User: The target is translation initiation factor 1A.

Target sequence: MGGRKPRGRGRSRGKGKKKGARPQLSKEEERRRIRMPRESEGEVLGVVLGLMGGSRMKVACKDGKERMCRIPGKLRNRVWVREGDVVIVRKWEIEGDKKGDVIWRYWPLQARILKEEGHI

Starting minibinder sequence: SRDELVAELLKDNMDRLHLFPNKSPEKYKEMMKLQIRDHFPYEDIDYAKHFKMADETVEEYLAQ

The two are predicted to dock like this:
Amino acid sequence: MGGRKPRGRGRSRGKGKKKGARPQLSKEEERRRIRMPRESEGEVLGVVLGLMGGSRMKVACKDGKERMCRIPGKLRNRVWVREGDVVIVRKWEIEGDKKGDVIWRYWPLQARILKEEGHI
Amino acid sequence: SRDELVAELLKDNMDRLHLFPNKSPEKYKEMMKLQIRDHFPYEDIDYAKHFKMADETVEEYLAQ
């Protein structure tokens, strides 16, 4: 049904978005469903390049920098990261160009929406 | 629909449970429910159905 098509046509699941799920949903509620990085908090989108052992990973960030990142202890069981995942990185205050914390992982539907909208 | 989105989230997270080996069934269920809390705000969590879906997803994983 769609599995034989090129990525752009057959790989999408219909809309992927919750079109018509609740006709009265405000744009604020829709926005809250896809968390966006807050630049004022030092947050940037990234893609996990590889897991480095010791709870560390390399992340290619949208600002053009590659960072060595970790998942903070309070999030360790909440942020489930694999190679290739789209994530939010919070840059460290010191060495923020080189180091950060992974604080959010987008599940596949959200990652596809971000790609389609040009955010990554 | 909301039910479909929760089911899709849970399916994705079921494929990731192997990243946390050696957890009790109760711990896996707790972690799966946290995924619902984190990705679907308070209003979406008022439905006990979604937490039951999380439990069933973990039971399915462990039965394999």

All structures and effects here are computational predictions, unconfirmed by experiment.

What do the binder replacements E8R, K27I and E43R do in the first round?

Expert: They are expected to hurt badly, so the starting design remains the parent sequence. Binder E8 originally rests against target W107, while the other two positions hardly engage the target. The variant cannot be placed reliably. Reversing two negative charges may be unfavorable near this arginine-rich site, but no single replacement is isolated.

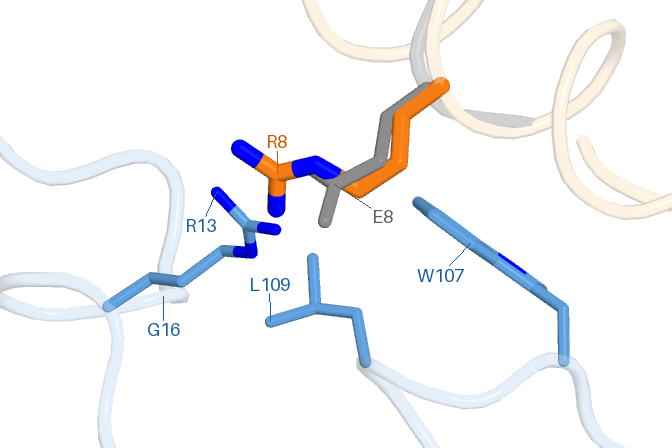
E8R overlaid on the earlier pose, with the old side chain gray, the new one orange, and target R13, G16, W107 and L109 blue. Dashes in these pictures mark polar contacts in a single prediction; the text follows the consensus of the predictions, so the two can differ.

User: What about R2E, N13V and D38V?

Expert: The modelled interface holds about level, and the parent sequence stays. R2E removes a positive charge near target R22. N13V keeps contact with target W80 but gives up a hydrogen bond to R105, and D38V trades a salt bridge with target R78 for packing. Neither polar bond seems essential, although gains could be masking losses.

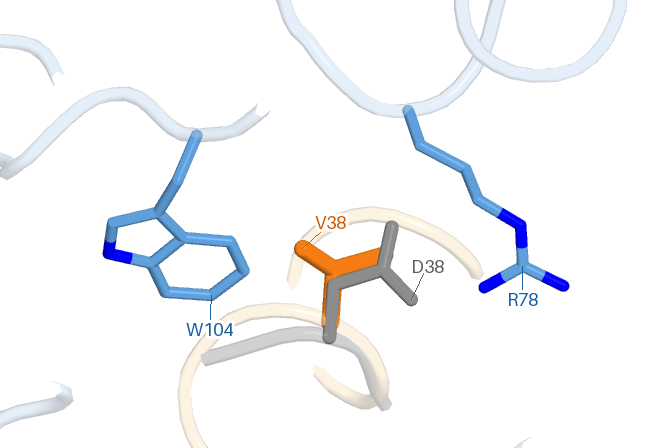
D38V beside target R78 and W104, with the old binder overlaid on the new pose.

User: How do L9F, K11A and N13G fare?

Expert: The modelled interface improves, and this becomes the parent sequence. Binder F9 lies against target W107 as leucine did, and its aromatic ring may suit the flat indole better. G13 only grazes target W80 and loses the bond to R105, while position 11 stays out of contact. Binder R2 also gains a salt bridge to target E29. The credit cannot be divided among the three replacements.

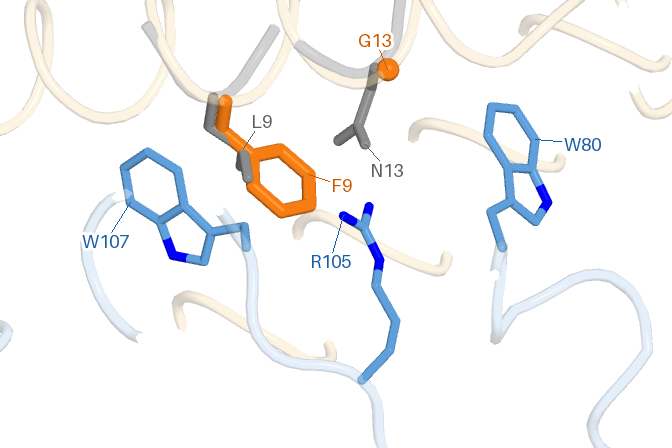
L9F and N13G with target W80, R105 and W107.

User: What happens with E8Y and L19Q?

Expert: The modelled interface deteriorates sharply, and both are discarded. Binder Y8 meets target W107 as glutamate did. Q19 hydrogen-bonds to the backbone of target V81, which leucine only brushed. The salt bridge from binder R2 to target E29 disappears, but these contacts do not readily explain so large a decline.

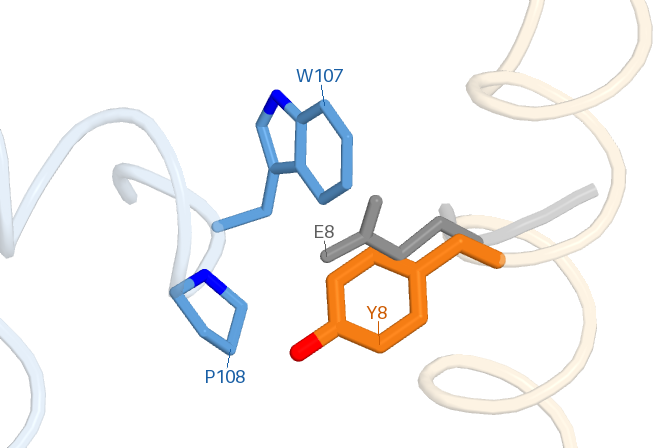
E8Y beside target W107 and P108.

User: And S1H, R16Y and F40L?

Expert: This set is expected to hurt greatly. Binder R16 forms a salt bridge with target D85 and a hydrogen bond to the W80 backbone. Tyrosine still fits there and hydrogen-bonds to target R82 and D85, but lacks the charge, which may matter. Meanwhile, H1 touches target P23 and Q24 in place of a backbone bond to S26, L40 stays on target W107, and binder D12 loses its salt bridge to target R105.

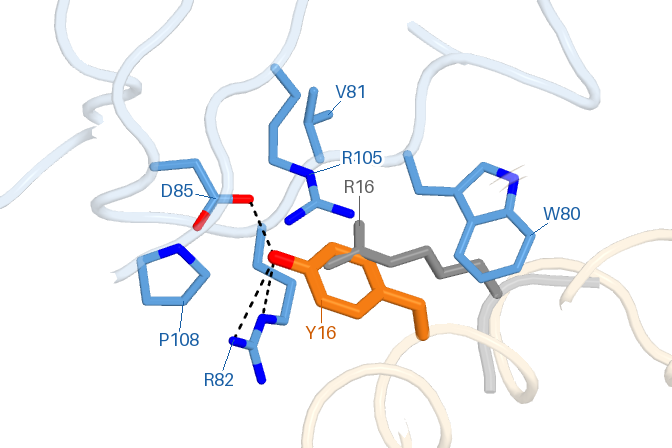
R16Y among target W80, R82, D85 and R105.

User: What does the round with D3E and E8Y show?

Expert: A large deterioration of the modelled interface. Binder position 3 has no lasting contact either way, while Y8 now only skims target W107 and the binder shifts. E8Y appears in two much poorer variants, which suggests that tyrosine is unsuitable here despite the neighboring tryptophan.

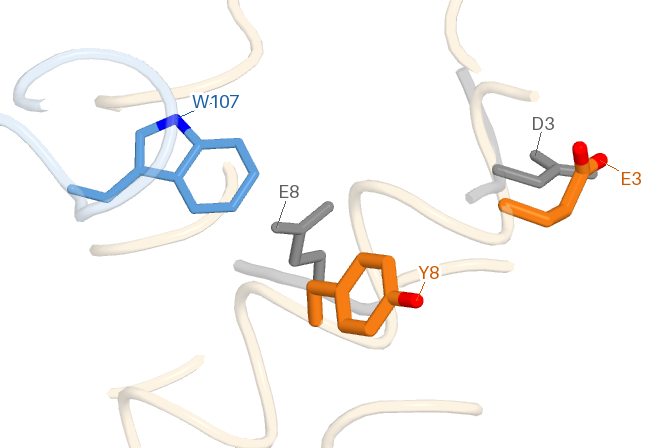
E8Y and D3E, shown with target W107.

User: How about R2K, D12E and R16H?

Expert: Together they are expected to hurt severely. Binder D12 pairs with target R82 and R105, whereas E12 keeps only the contact with P108, perhaps because its extra length misplaces the charge. H16 hydrogen-bonds to target D85 but loses the salt bridge and the bond to the W80 backbone. K2 sits near the positive target R33 instead of pairing with E29. Even similar side chains can apparently disrupt this charge network.

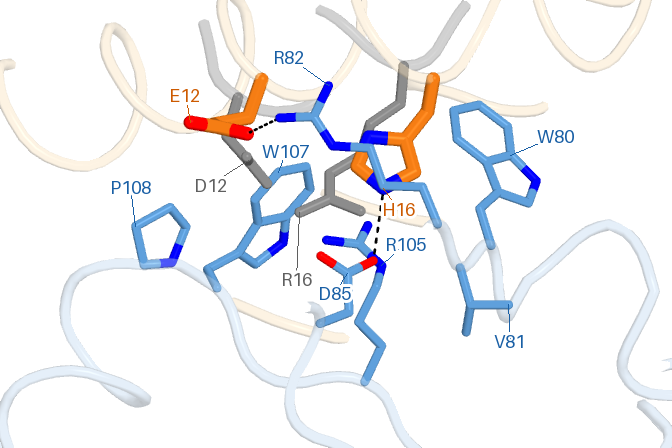
R16H and D12E with target W80, R82, D85, R105 and P108.

User: What follows from S1L and H39E?

Expert: The modelled interface deteriorates drastically, leaving no dependable binding arrangement. In the parent sequence, the S1 backbone bonds to target S26, and H39 nestles against target W104 and W107. A carboxylate is plausibly a poor substitute for a ring beside those tryptophans, though S1L may contribute.

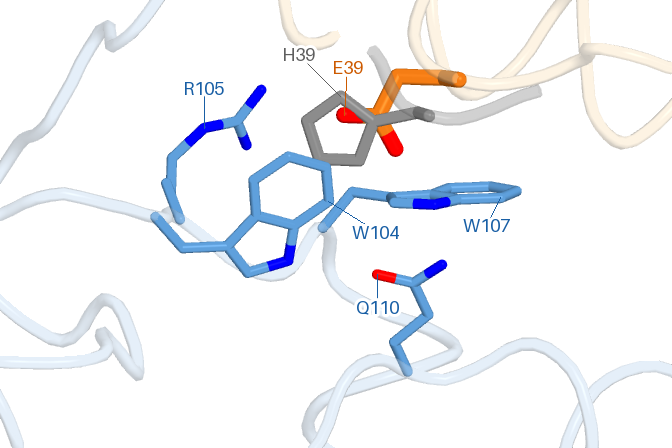
H39E near target W104, R105 and W107.

User: And D12Y with D15W?

Expert: These are expected to hurt heavily, and the binder's position becomes uncertain. Binder D15 only brushes target R82, but D12 forms salt bridges with both R82 and R105. Putting bulky neutral rings in place of both acids probably removes the charge complement those arginines favor.

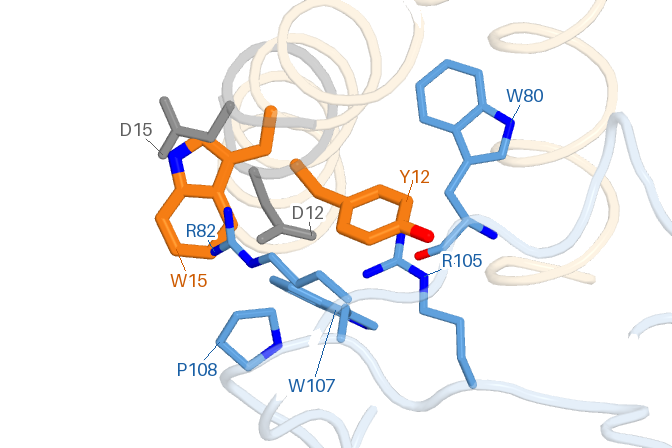
D12Y and D15W overlaid on the earlier pose, near target R82, R105 and P108.

User: What do S1L, R16W and P41E do?

Expert: The modelled interface deteriorates steeply, and no trustworthy pose emerges. Tryptophan cannot reproduce the salt bridge from binder R16 to target D85 and may crowd the site. That is only one possible cause, since S1L also appears in an earlier poor variant, and P41E removes a rigid loop residue near target R33.

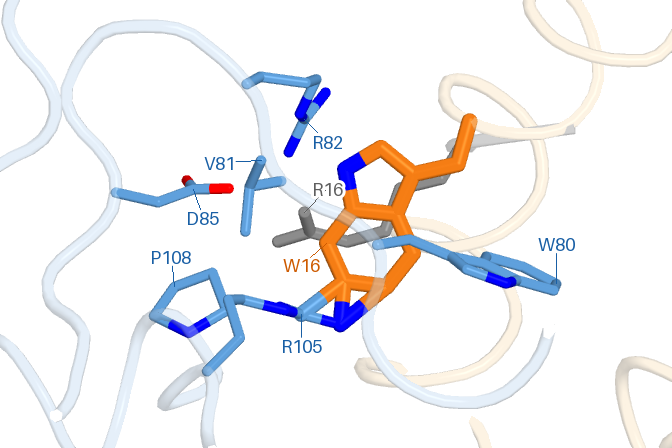
R16W among target W80, R82, D85 and R105.

User: How does M31W with D38Q turn out?

Expert: The pair is expected to hurt a great deal, with no reliable placement of the binder. Its M31 ordinarily fits against target N77 and W80, and its D38 pairs with target R78. Since an earlier variant tolerates D38V, the bulk of W31 is the likelier problem.

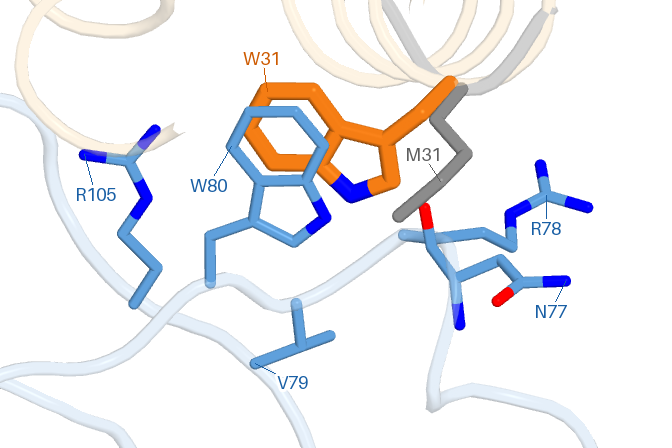
M31W overlaid on the earlier pose, beside target N77, R78 and W80.

User: What about R16G, F20Y and M31R?

Expert: The modelled interface deteriorates markedly. Glycine gives up nearly all that binder R16 does around target W80, R82, D85 and R105. Y20 and R31 stay on target W80 and add hydrogen bonds to the V81 backbone and N77, respectively, while binder M32 leaves W80. The new bonds apparently cannot offset the losses.

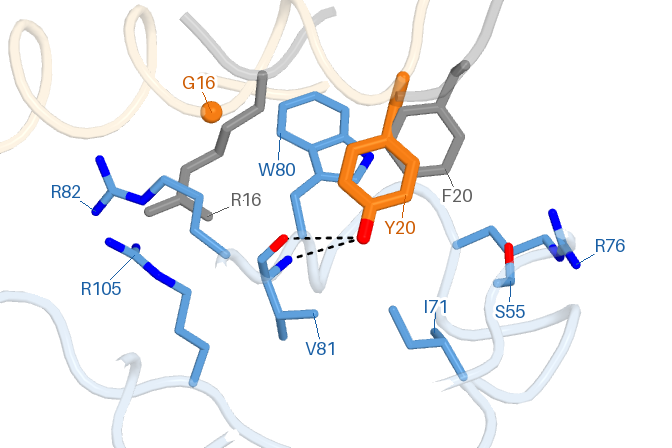
R16G and F20Y with target W80, V81, R82 and R105.

User: What is the effect of K27H and Y42F?

Expert: They are expected to hurt substantially. Binder Y42 hydrogen-bonds to target E30 and leans on R33, whereas phenylalanine, lacking the hydroxyl, holds neither. H27 loses a faint touch on target N77, and binder L34 and Q35 stop packing against target R78. The hydroxyl may help seat the loop, but its role is not isolated.

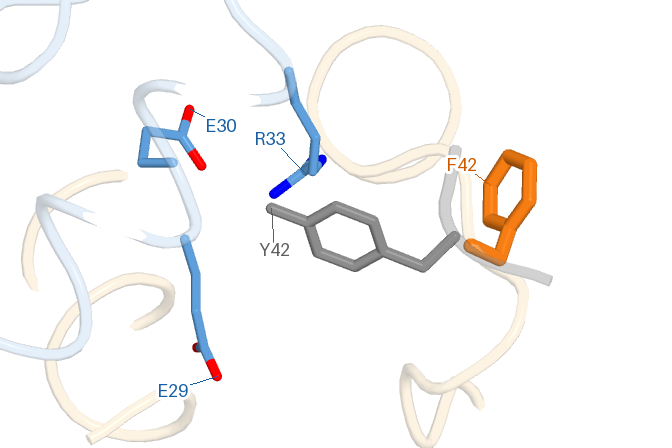
Y42F near target E29, E30 and R33.

User: And L5V, K27T and M31H?

Expert: The predicted effect is roughly neutral, so the parent sequence is kept. The binder shifts, with V5 meeting target L25 instead of S26 and W107. T27 reaches target W80, while H31 keeps methionine's contact with that ring and bonds to the N77 backbone. New packing by binder F20 and K23 may balance losses such as the salt bridge from D12 to target R82.

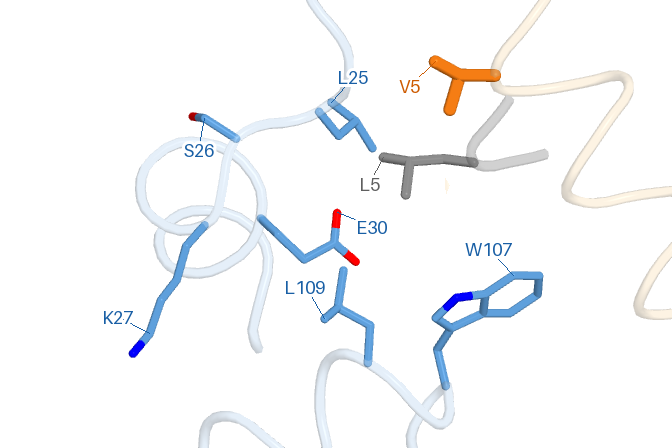
L5V with target L25, S26 and W107.

User: What happens with N22G and Y28L?

Expert: They are expected to help, and both join the parent sequence. Neither binder position has a lasting target contact before or after. Elsewhere, binder L19 settles onto target W80, Q35 trades packing on target R78 for a bond to its backbone, and R2 loses its salt bridge. The benefit is presumably indirect, perhaps through glycine easing the loop or leucine adjusting the second helix.

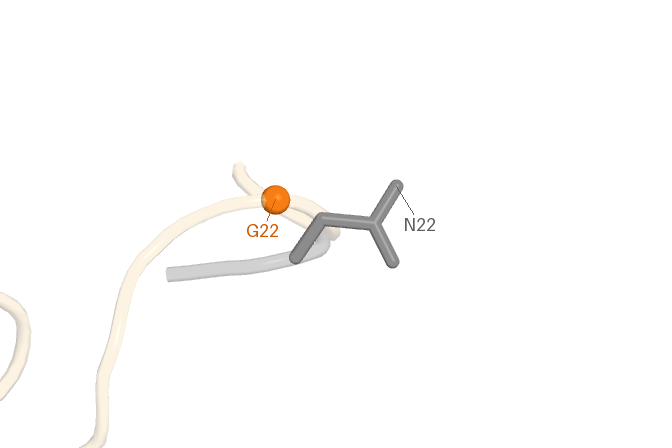
N22G, with no target residue close enough to be drawn.

User: How do L19I, M31A and E43D compare with that?

Expert: The modelled interface deteriorates strongly. Binder position 19 moves from target W80 to L51 and R82. A31 still touches target N77 and W80 with a much smaller side chain, and position 43 remains unengaged. Binder R16 loses its bond to the target W80 backbone, and D12 its salt bridge to target R82. A looser fit around W80 is a plausible cause.

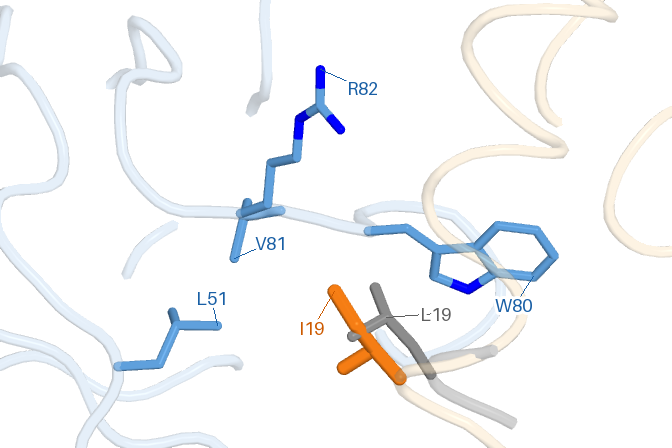
L19I among target L51, W80, V81 and R82.

User: What about F9M, L17W and F20L?

Expert: Those are expected to hurt considerably. Each position keeps its partner, with M9 on target W107 and both W17 and L20 on target W80. However, binder R16 loses its packing and backbone bond with W80, and D12 parts from target R82. Reshaping the hydrophobic cluster may displace these charged neighbors.

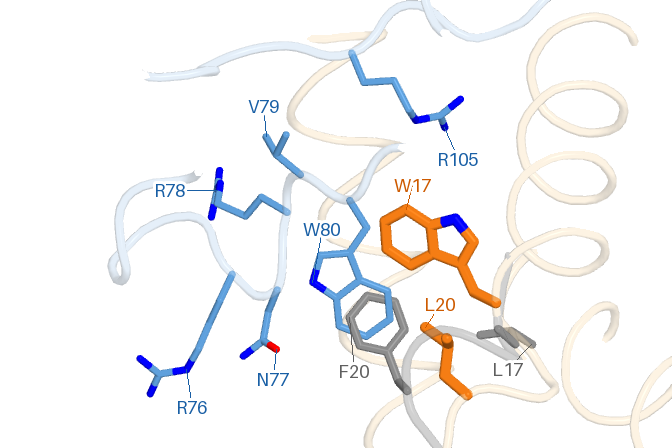
L17W and F20L with target N77, W80 and R105.

User: And D12F, M31H and Y42W?

Expert: Here the modelled interface deteriorates greatly. Binder F12 lies against target W107 and P108 but cannot form aspartate's salt bridges. W42 scarcely reaches target R33, where tyrosine rested, and H31 again bonds to the target N77 backbone. The binder shifts and its R16 disengages from target W80. Because an earlier variant tolerates M31H, suspicion falls more on D12F, possibly with Y42W.

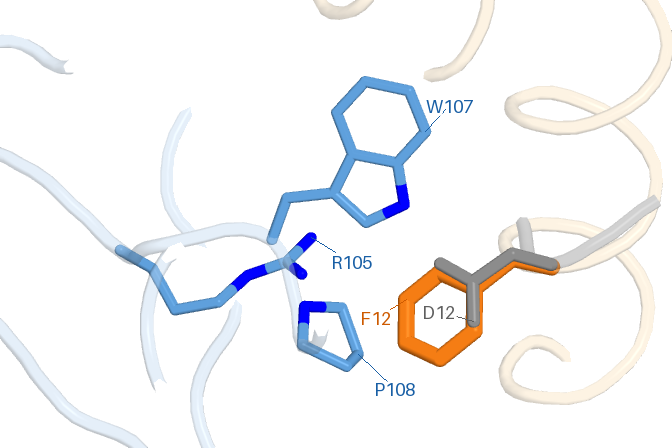
D12F beside target R105, W107 and P108, with the old binder overlaid on the new pose.

User: Which design is best overall?

Expert: The one carrying L9F, K11A, N13G, N22G and Y28L. Its modelled interface improves greatly over the start and is predicted with confidence.

Final sequence: SRDELVAEFLADGMDRLHLFPGKSPEKLKEMMKLQIRDHFPYEDIDYAKHFKMADETVEEYLAQ

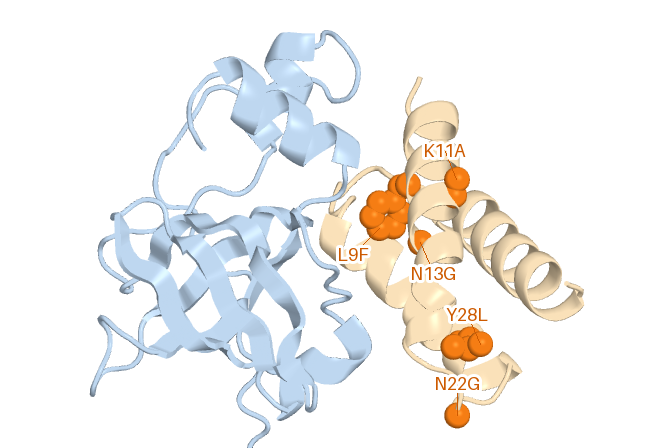
The whole final complex, with the target pale blue, the binder pale orange, and side chains that differ from the start as orange spheres.

User: What does this target want from a binder?

Expert: The predictions favor close packing around its tryptophans. Binder L17, L19, F20, M31 and M32 give target W80 a hydrophobic surround, joined by the hydrogen-bonding Q35. Binder E8 and the aromatic F9 and F40 cover target W107, while D38 and the H39 ring meet target W104.

They also favor well-placed charges: a short acid at binder position 12 for target R82 and R105, and arginine at 16 for target D85 and the W80 backbone. The salt bridge from binder D38 appears more dispensable. Glycine at 13 and 22 and leucine at 28 accompany improvements with little or no direct contact.

On the binder, the predictions argue against replacing D12 or R16, and against tyrosine or arginine at 8, tryptophan at 17 or 31, glutamate at 39, and other aromatics in place of Y42. Since every round combines replacements, each of these preferences remains an inference.